# Editing a nanobody against a Pseudomonas prophage protein

The target was a protein from the Pseudomonas prophage PssSM-03, possibly a single domain of it. All structures and binding outcomes here were computed, and none was measured experimentally.

Target sequence: MSKPFDMELFLGGVLTGSHATRHRHLRQAKAIQTAIANRWQRDNPWTWQRKHLAWFLNYQVNPNAESTRYYYLLTVHLLITRLGKSWQFKQ

Starting nanobody: QVQLVESGGGLVRTGGSLRLSCAASGSTIKMSIAKWYRQAPGLQREWIATIFSEILIFYASSVEGRFTGSRENEETVYLYLNNLEPEDTAVYYCEVWSPDTKKTYWGQGTQVTVSS

Modelled complex:
């Protein structure tokens, strides 16, 4: 089956804050998932590397939208927290 | 009033090391995305690193492996310069975006001079 990996279930244990805040994080996590899957065919966050997240932050966010990039960075930090924290940005 | 201040520059021999820092003076601000630039005399300003967080840092190829960005908290960012060469001589600037104010701030720069 080619159903997308369930991001809502994956993040359920780390989402906090208001309903609106949790919804934003989930929406952004799904956008990140779609972008990485389109580029590398990896919809499962357990298969992601730091370069995938770095690529998203650098290239998939409008260059002049620093507030938007910041909010995506907060969502990226939740993803990293859920994935367990052995990652270094530079490889 | 918020004013960004770089420090830690100076004169150093080839192969030496320096640690640059960037912090607000006066009122403190929460720093998020921080960038380091440098400008050598007669050249255009060059981006050298972006520090998104303690674990997400991007480097320009010209400095990768020799320079390390870091932060220990939301109020100060660092740039460690190792294995310095005369070509690294420049004024180094930080640029910080703050989620508190939603503004970008620049410092006045700190001079790094690398002698043969």
């Amino acid at each position: 089956m080619s159903k997308p990996f369930d991001m809502e279930l994956f993040l359920g244990g780390v989402l906090t804050g208001s309903h609106a805040t949790r919804h934003r994080h989930l929406r952004q996590a799904k956008a990140i998932q779609t972008a990485i899957a389109n580029r590398w065919q990896r919809d499962n966050p357990w298969t992601w590397q730091r370069k995938h997240l770095a690529w998203f932050l650098n290239y998939q966010v409008n260059p002049n939208a620093e507030s938007t990039r910041y909010y995506y960075l907060l969502t990226v930090h939740l993803l990293i927290t859920r994935l367990g924290k052995s990652w270094q940005f530079k490889q | 009033q918020v004013q960004l201040v770089e420090s830690g520059g100076g004169l150093v021999r080839t192969g030496g090391s320096l640690r640059l820092s960037c912090a607000a003076s006066g009122s403190t601000i929460k720093m998020s995305i921080a960038k380091w630039y440098r400008q050598a005399p007669g050249l255009q300003r060059e981006w050298i690193a972006t520090i998104f967080s303690e674990i997400l840092i991007f480097y320009a190829s010209s400095v990768e492996g020799r320079f390390t960005g870091s932060r220990e908290n939301e109020e100060t960012v660092y740039l460690y310069l190792n294995n310095l060469e005369p070509e690294d001589t420049a004024v180094y600037y930080c640029e910080v975006w703050s989620p508190d104010t939603k503004k970008t701030y620049w410092g006045q720069g700190t001079q790094v001079t690398v002698s043969s």

Numbering runs sequentially along each chain, without an antibody scheme. In the starting model, the binder's CDR1 and CDR3 sat against target Glu66, Ser67, Arg69 and Tyr70, with binder Lys35 forming a salt bridge to Glu66. CDR2 reached target Ala54, Leu57, Asn58, Arg69, His77 and Ile80. Each round edited the template, meaning the best design so far.

## Round 1

S32I/I33G/F52N changed CDR1 and CDR2. Binder Ser32 had rested on target Tyr70, Ile33 on Arg69, and Phe52 on Leu57 and Arg69. Relative to the template, predicted binding deteriorated sharply.

No reliable pose emerged. Glycine and asparagine removed much hydrophobic surface, a plausible cost, though no edit was tested alone.

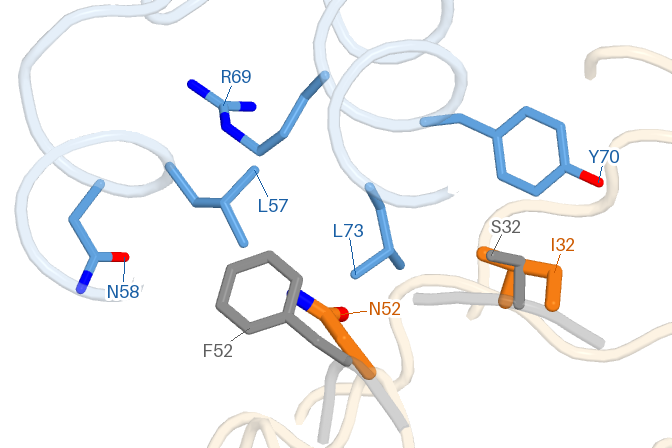
F52N and S32I overlaid near target Leu57, Arg69 and Tyr70, with old side chains gray, new ones orange and target residues blue. Only one of the repeated predictions is pictured each time, with dashes for its possible hydrogen bonds; the text goes by what most predictions agree on, which may be fewer bonds.

## Round 2

F58L replaced a CDR2 ring that lay against target Ala54 and Asn58. The result was modelled as a far looser binder than the template.

The variant could not be placed with confidence. Leucine may have been a poor substitute for the flat ring in this pose, and the starting design stayed.

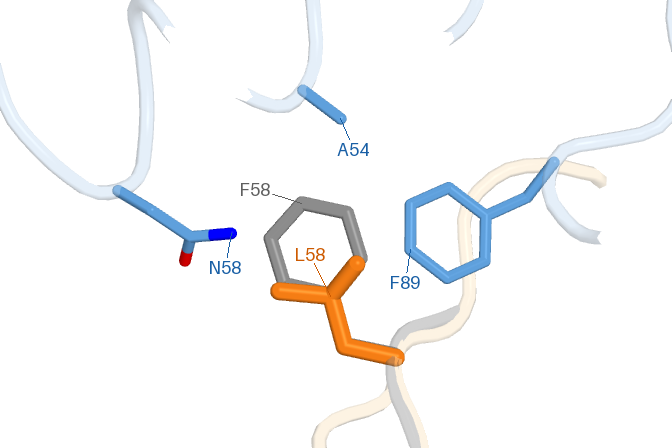
F58L overlaid near target Ala54, Asn58 and Phe89.

## Round 3

F52V/L56F/F58I rearranged the hydrophobic side chains of CDR2. Binder Phe52 had touched target Leu57 and Arg69, Leu56 had touched Ile80, and Phe58 had touched Ala54 and Asn58. Predicted recognition of the target improved greatly, and this became the template.

The pose shifted. Binder Phe56 settled among target Leu57, Leu73, Val76, His77, Ile80 and Phe89, while Val52 met Leu73 and Ile58 met Phe89. In CDR1, Ile33 left target Arg69 for Tyr70 and Leu73, and Ser32 hydrogen-bonded to Tyr70. A ring filling a largely hydrophobic pocket between helix and strand could explain the gain, but the credit belonged to the edits jointly.

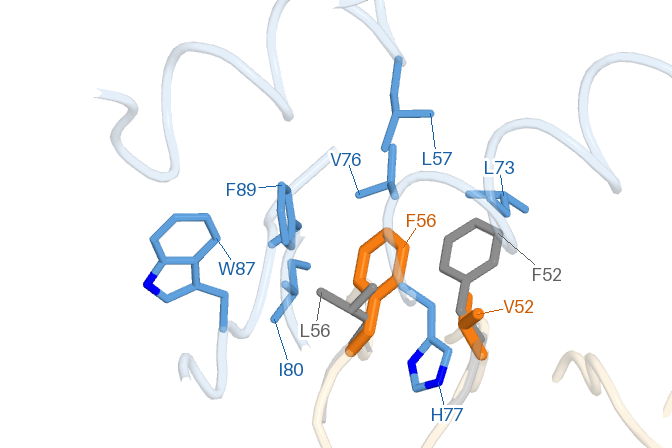
L56F and F52V overlaid near target Leu57, Leu73, Val76, His77, Ile80 and Phe89.

## Round 4

I57K changed a CDR2 residue whose backbone hydrogen-bonded to that of target Phe89. The variant's predicted grip was tighter than before, and the edit was carried forward.

Binder Lys57 paired its backbone with both target Trp87 and Phe89. Target Tyr70 gained hydrogen bonds from binder Lys35 and Glu95 and lost the one from Ser32, while binder Trp97 left target Glu66 and Ser67. Lysine formed no salt bridge, so the benefit may have come from better seating along the target strand.

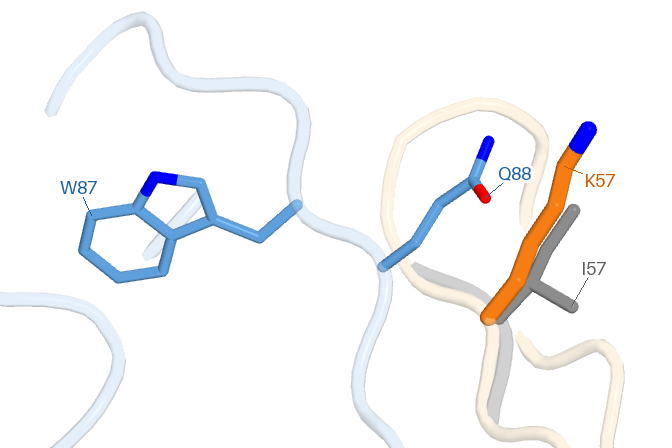
I57K beside target Trp87 and Gln88.

## Round 5

S32V/I33F/K35L altered CDR1. Binder Ser32 had grazed target Leu74, Ile33 had packed against Tyr70, Leu73 and Leu74, and Lys35 had leaned on and hydrogen-bonded to Tyr70. Modelled binding moved steeply downward.

No dependable pose was found. Leucine could not supply lysine's hydrogen bond, and phenylalanine may have crowded the helix.

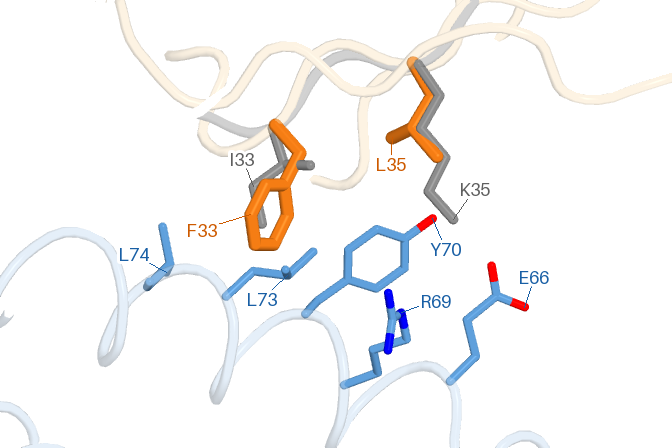
I33F and K35L overlaid near target Tyr70, Leu73 and Leu74.

## Round 6

I55V/Y59M/E95L spanned CDR2 and CDR3. Binder Ile55 had covered target His77, Ile80, Thr81 and Ser86, with a backbone bond to Trp87. Tyr59 had lain on Gln88, with backbone bonds to Phe89 and Gln91, and Glu95 had hydrogen-bonded to Tyr70. Per the model, the set probably lowered affinity severely.

The complex had no trustworthy arrangement. Losing the binder's Tyr59 ring or its Glu95 hydrogen bond were both possible causes.

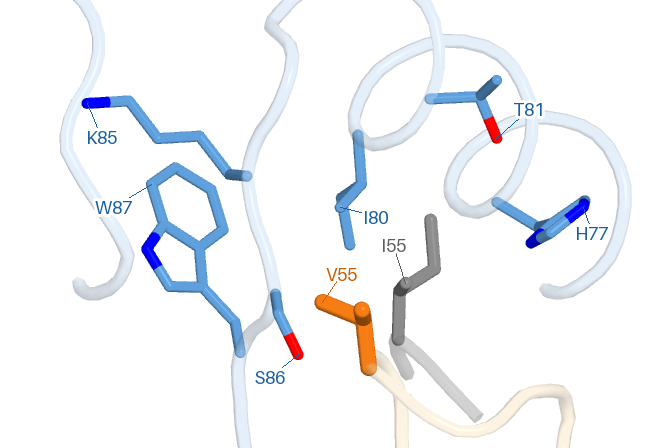
I55V overlaid near target His77, Ile80, Thr81 and Ser86.

## Round 7

K35R/S53R/E95S replaced polar contacts in each CDR. Binder Lys35 and Glu95 had hydrogen-bonded to target Tyr70, and Ser53 to His77. Predicted binding fell far below the template's.

The pose became uncertain. Arginine can donate hydrogen bonds, but its length may not have suited these sites, and Ser95 was probably too short to reach target Tyr70.

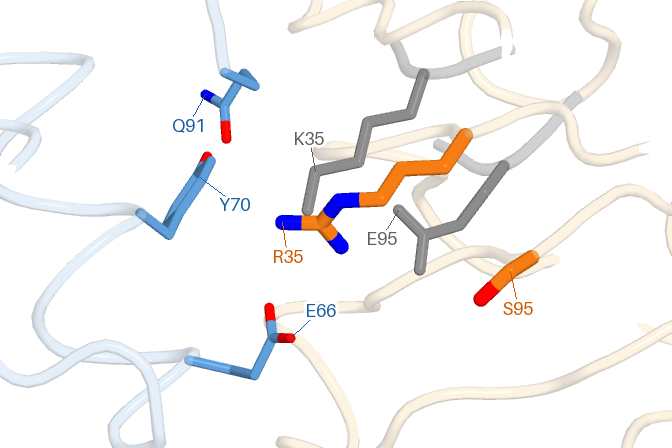
K35R and E95S near target Glu66, Tyr70 and Gln91.

## Round 8

K57I/I58M restored isoleucine at binder position 57 and changed its neighbour. Lys57 had paired with the backbone of target Trp87 and Phe89, and Ile58 had packed on Phe89. This pair gave a much looser predicted binder.

Binder Met58 still touched target Phe89, but Ile57 kept only the Phe89 backbone pairing. Binder Tyr59 lost its bond to target Gln91, Ser61 left Lys90, and binder Lys102 approached the like-charged target Arg24. The strand pairing seemed to fray at both ends, consistent with round 4, although methionine may have contributed.

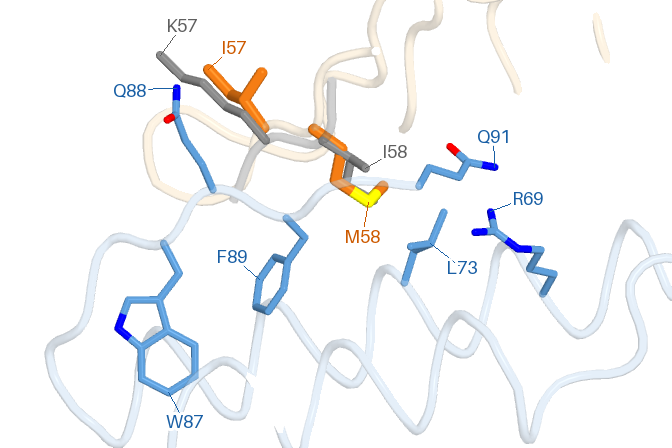
K57I and I58M near target Trp87, Gln88, Phe89 and Gln91.

## Round 9

I55N/I58Y exchanged isoleucines in CDR2. Binder Ile55 had contacted target His77, Ile80, Thr81, Ser86 and the Trp87 backbone, and Ile58 had contacted Phe89. Recognition was expected to deteriorate badly.

No convincing pose remained. Asparagine may have been too polar beside target Ile80, or tyrosine too large beside Phe89.

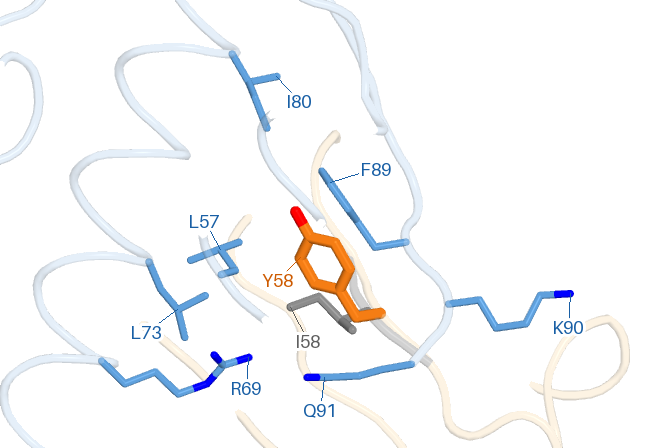
I58Y overlaid near target Leu57, Leu73 and Phe89.

## Round 10

T28S/M31K changed CDR1 residues that had no steady contact with the target. The modelled grip was tighter than before, and the variant became the template.

Binder Ser28 still made no lasting contact, and Lys31 only brushed target Leu74. The contacts did not explain the gain.

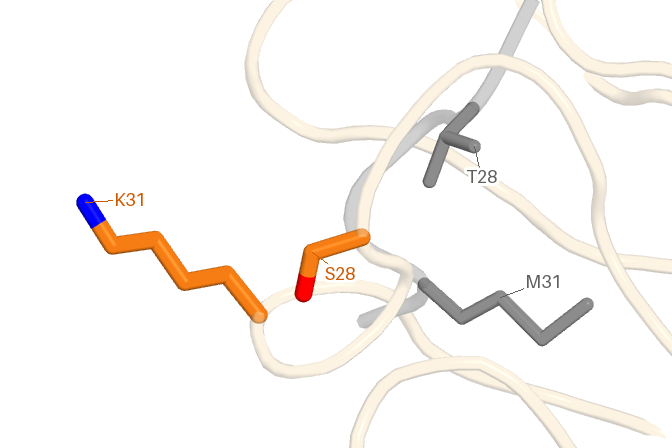
M31K and T28S overlaid, with no target residue close enough to draw.

## Round 11

S53L/F56P/Y59F returned to CDR2. Binder Ser53 had hydrogen-bonded to target His77, Phe56 had filled the hydrophobic pocket, and Tyr59 had lain along Gln88, Phe89 and Gln91. Computed binding dropped a long way.

The model found no firm placement. Proline removed the pocket's ring and could have distorted the paired backbone, while leucine gave up the hydrogen bond to target His77.

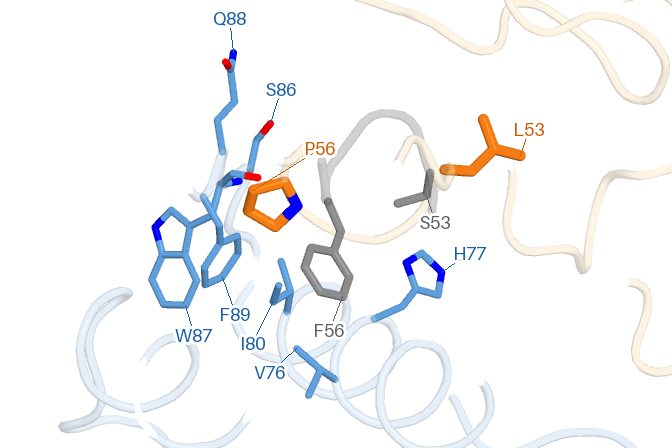
F56P and S53L overlaid near target Val76, His77, Ile80 and Phe89.

## Round 12

T50N/F56I also altered CDR2. Binder Thr50 had just reached target Leu73, and Phe56 had occupied the pocket that Leu73 helps line. Per the model, the pair probably cut affinity heavily.

The binding mode was unresolved. Isoleucine is hydrophobic but may have been too short to fill the pocket, though T50N could share the blame.

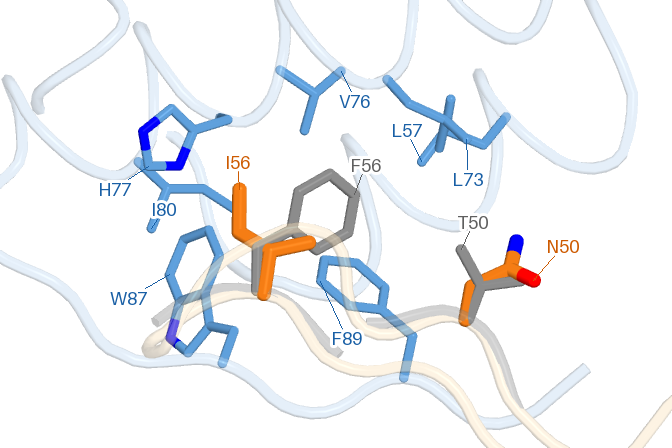
F56I and T50N overlaid near target Leu57, Leu73, Val76, Ile80 and Phe89.

## Round 13

P99Y replaced a CDR3 proline that rested on target Leu74. Against the template, predicted binding deteriorated markedly.

This edit alone left no credible pose. Proline may have held the loop in shape, or the site may have lacked room for a larger side chain.

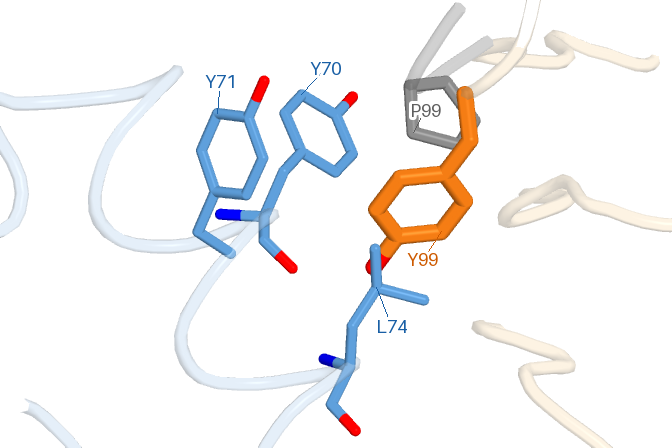
P99Y overlaid near target Tyr70, Tyr71 and Leu74.

## Round 14

I55V, now alone, trimmed the CDR2 side chain lying on target His77, Ile80, Thr81 and Ser86. The result was predicted to bind about as tightly as the template, which was retained.

Binder Val55 lost target His77 and Thr81 but kept Ile80, Ser86 and the backbone bond to Trp87. The lost contacts therefore seemed dispensable, and round 6's decline more likely involved Y59M, E95L or the combination.

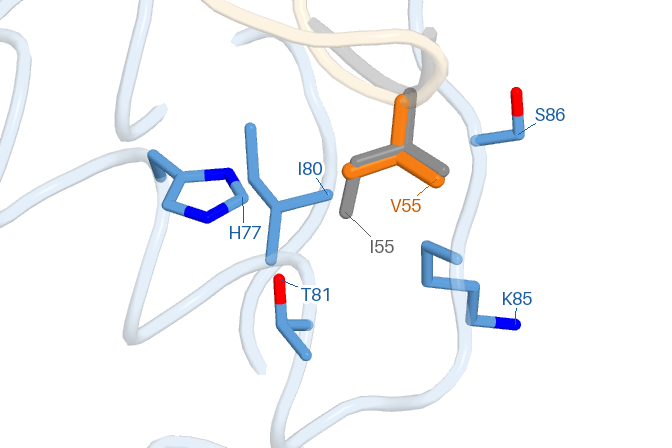
I55V near target His77, Ile80, Thr81 and Ser86.

## Round 15

S53Y/F56S/P99L touched CDR2 and CDR3. Binder Ser53 had bonded to target His77, Phe56 had sat in the pocket, and Pro99 had met Leu74. Predicted recognition worsened drastically.

The pose could not be pinned down. Serine would have left the pocket mostly empty, and the other edits added bulk where compact residues had fitted. Any of these could have been responsible.

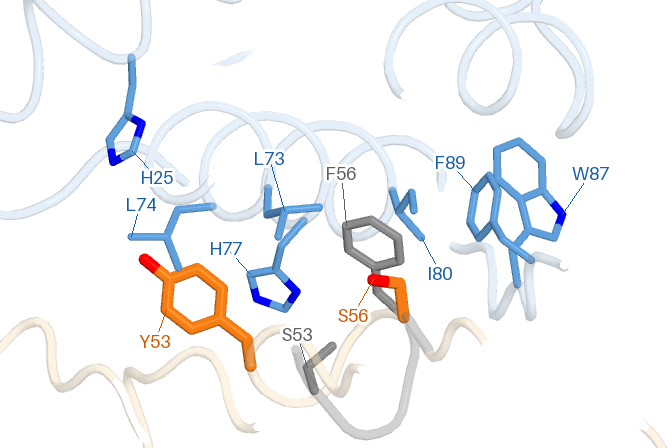
F56S and S53Y overlaid near target Leu73, His77, Ile80 and Phe89.

## Round 16

I55F/I58L changed the CDR2 isoleucines again. Binder Ile55 had packed around target Ile80 and Ser86, and Ile58 against Phe89. The computed grip was far looser than before.

No well-defined pose resulted. Both edits kept hydrophobicity but removed beta-branching, which favors an extended backbone, so shape may have mattered.

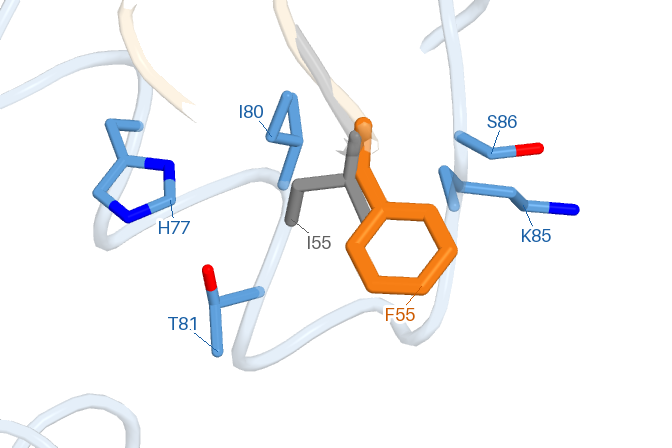
I55F near target His77, Ile80, Thr81 and Ser86.

## The final design

The best design was the template from round 10, carrying T28S/M31K/F52V/L56F/I57K/F58I. It was predicted to bind far better than the start, with a confidently modelled interface.

Final nanobody: QVQLVESGGGLVRTGGSLRLSCAASGSSIKKSIAKWYRQAPGLQREWIATIVSEIFKIYASSVEGRFTGSRENEETVYLYLNNLEPEDTAVYYCEVWSPDTKKTYWGQGTQVTVSS

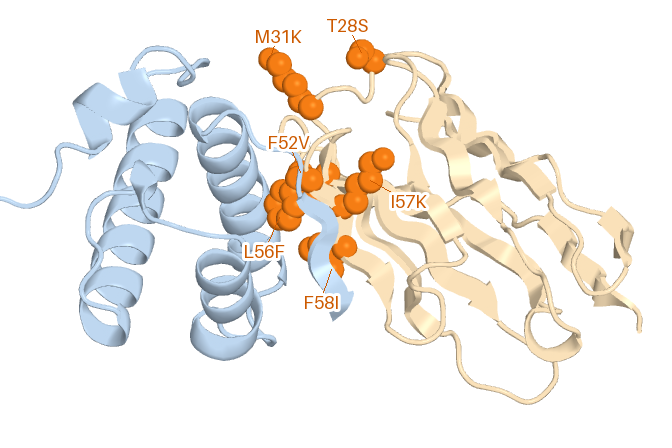
The final complex, with the target pale blue, the binder pale orange and side chains that differ from the start as orange spheres.

## What the target wants

The predictions favored an aromatic anchor at binder position 56, filling the pocket of target Leu57, Leu73, Val76, His77, Ile80 and Phe89. They also favored CDR2 backbone pairing with target Trp87, Phe89 and Gln91, where Lys57 did better than isoleucine. Beta-branched hydrophobic residues suited the flanks: valine at binder position 52, isoleucine or valine at 55, and isoleucine at 58. Binder Tyr59 lay on target Gln88.

Along the helix, the favored design placed binder Ile33, Trp97 and Pro99 against the patch formed by target Tyr70, Tyr71, Leu73 and Leu74. Binder Lys35 and Glu95 hydrogen-bonded to target Tyr70, and the small Ser53 to His77.

The predictions argued against shrinking the binder's Phe56, replacing Pro99 with something bulky, disturbing those polar partners, or moving away from beta-branching at 55 and 58. Apart from P99Y, these warnings rest on combined edits, so the cost of each change remains uncertain.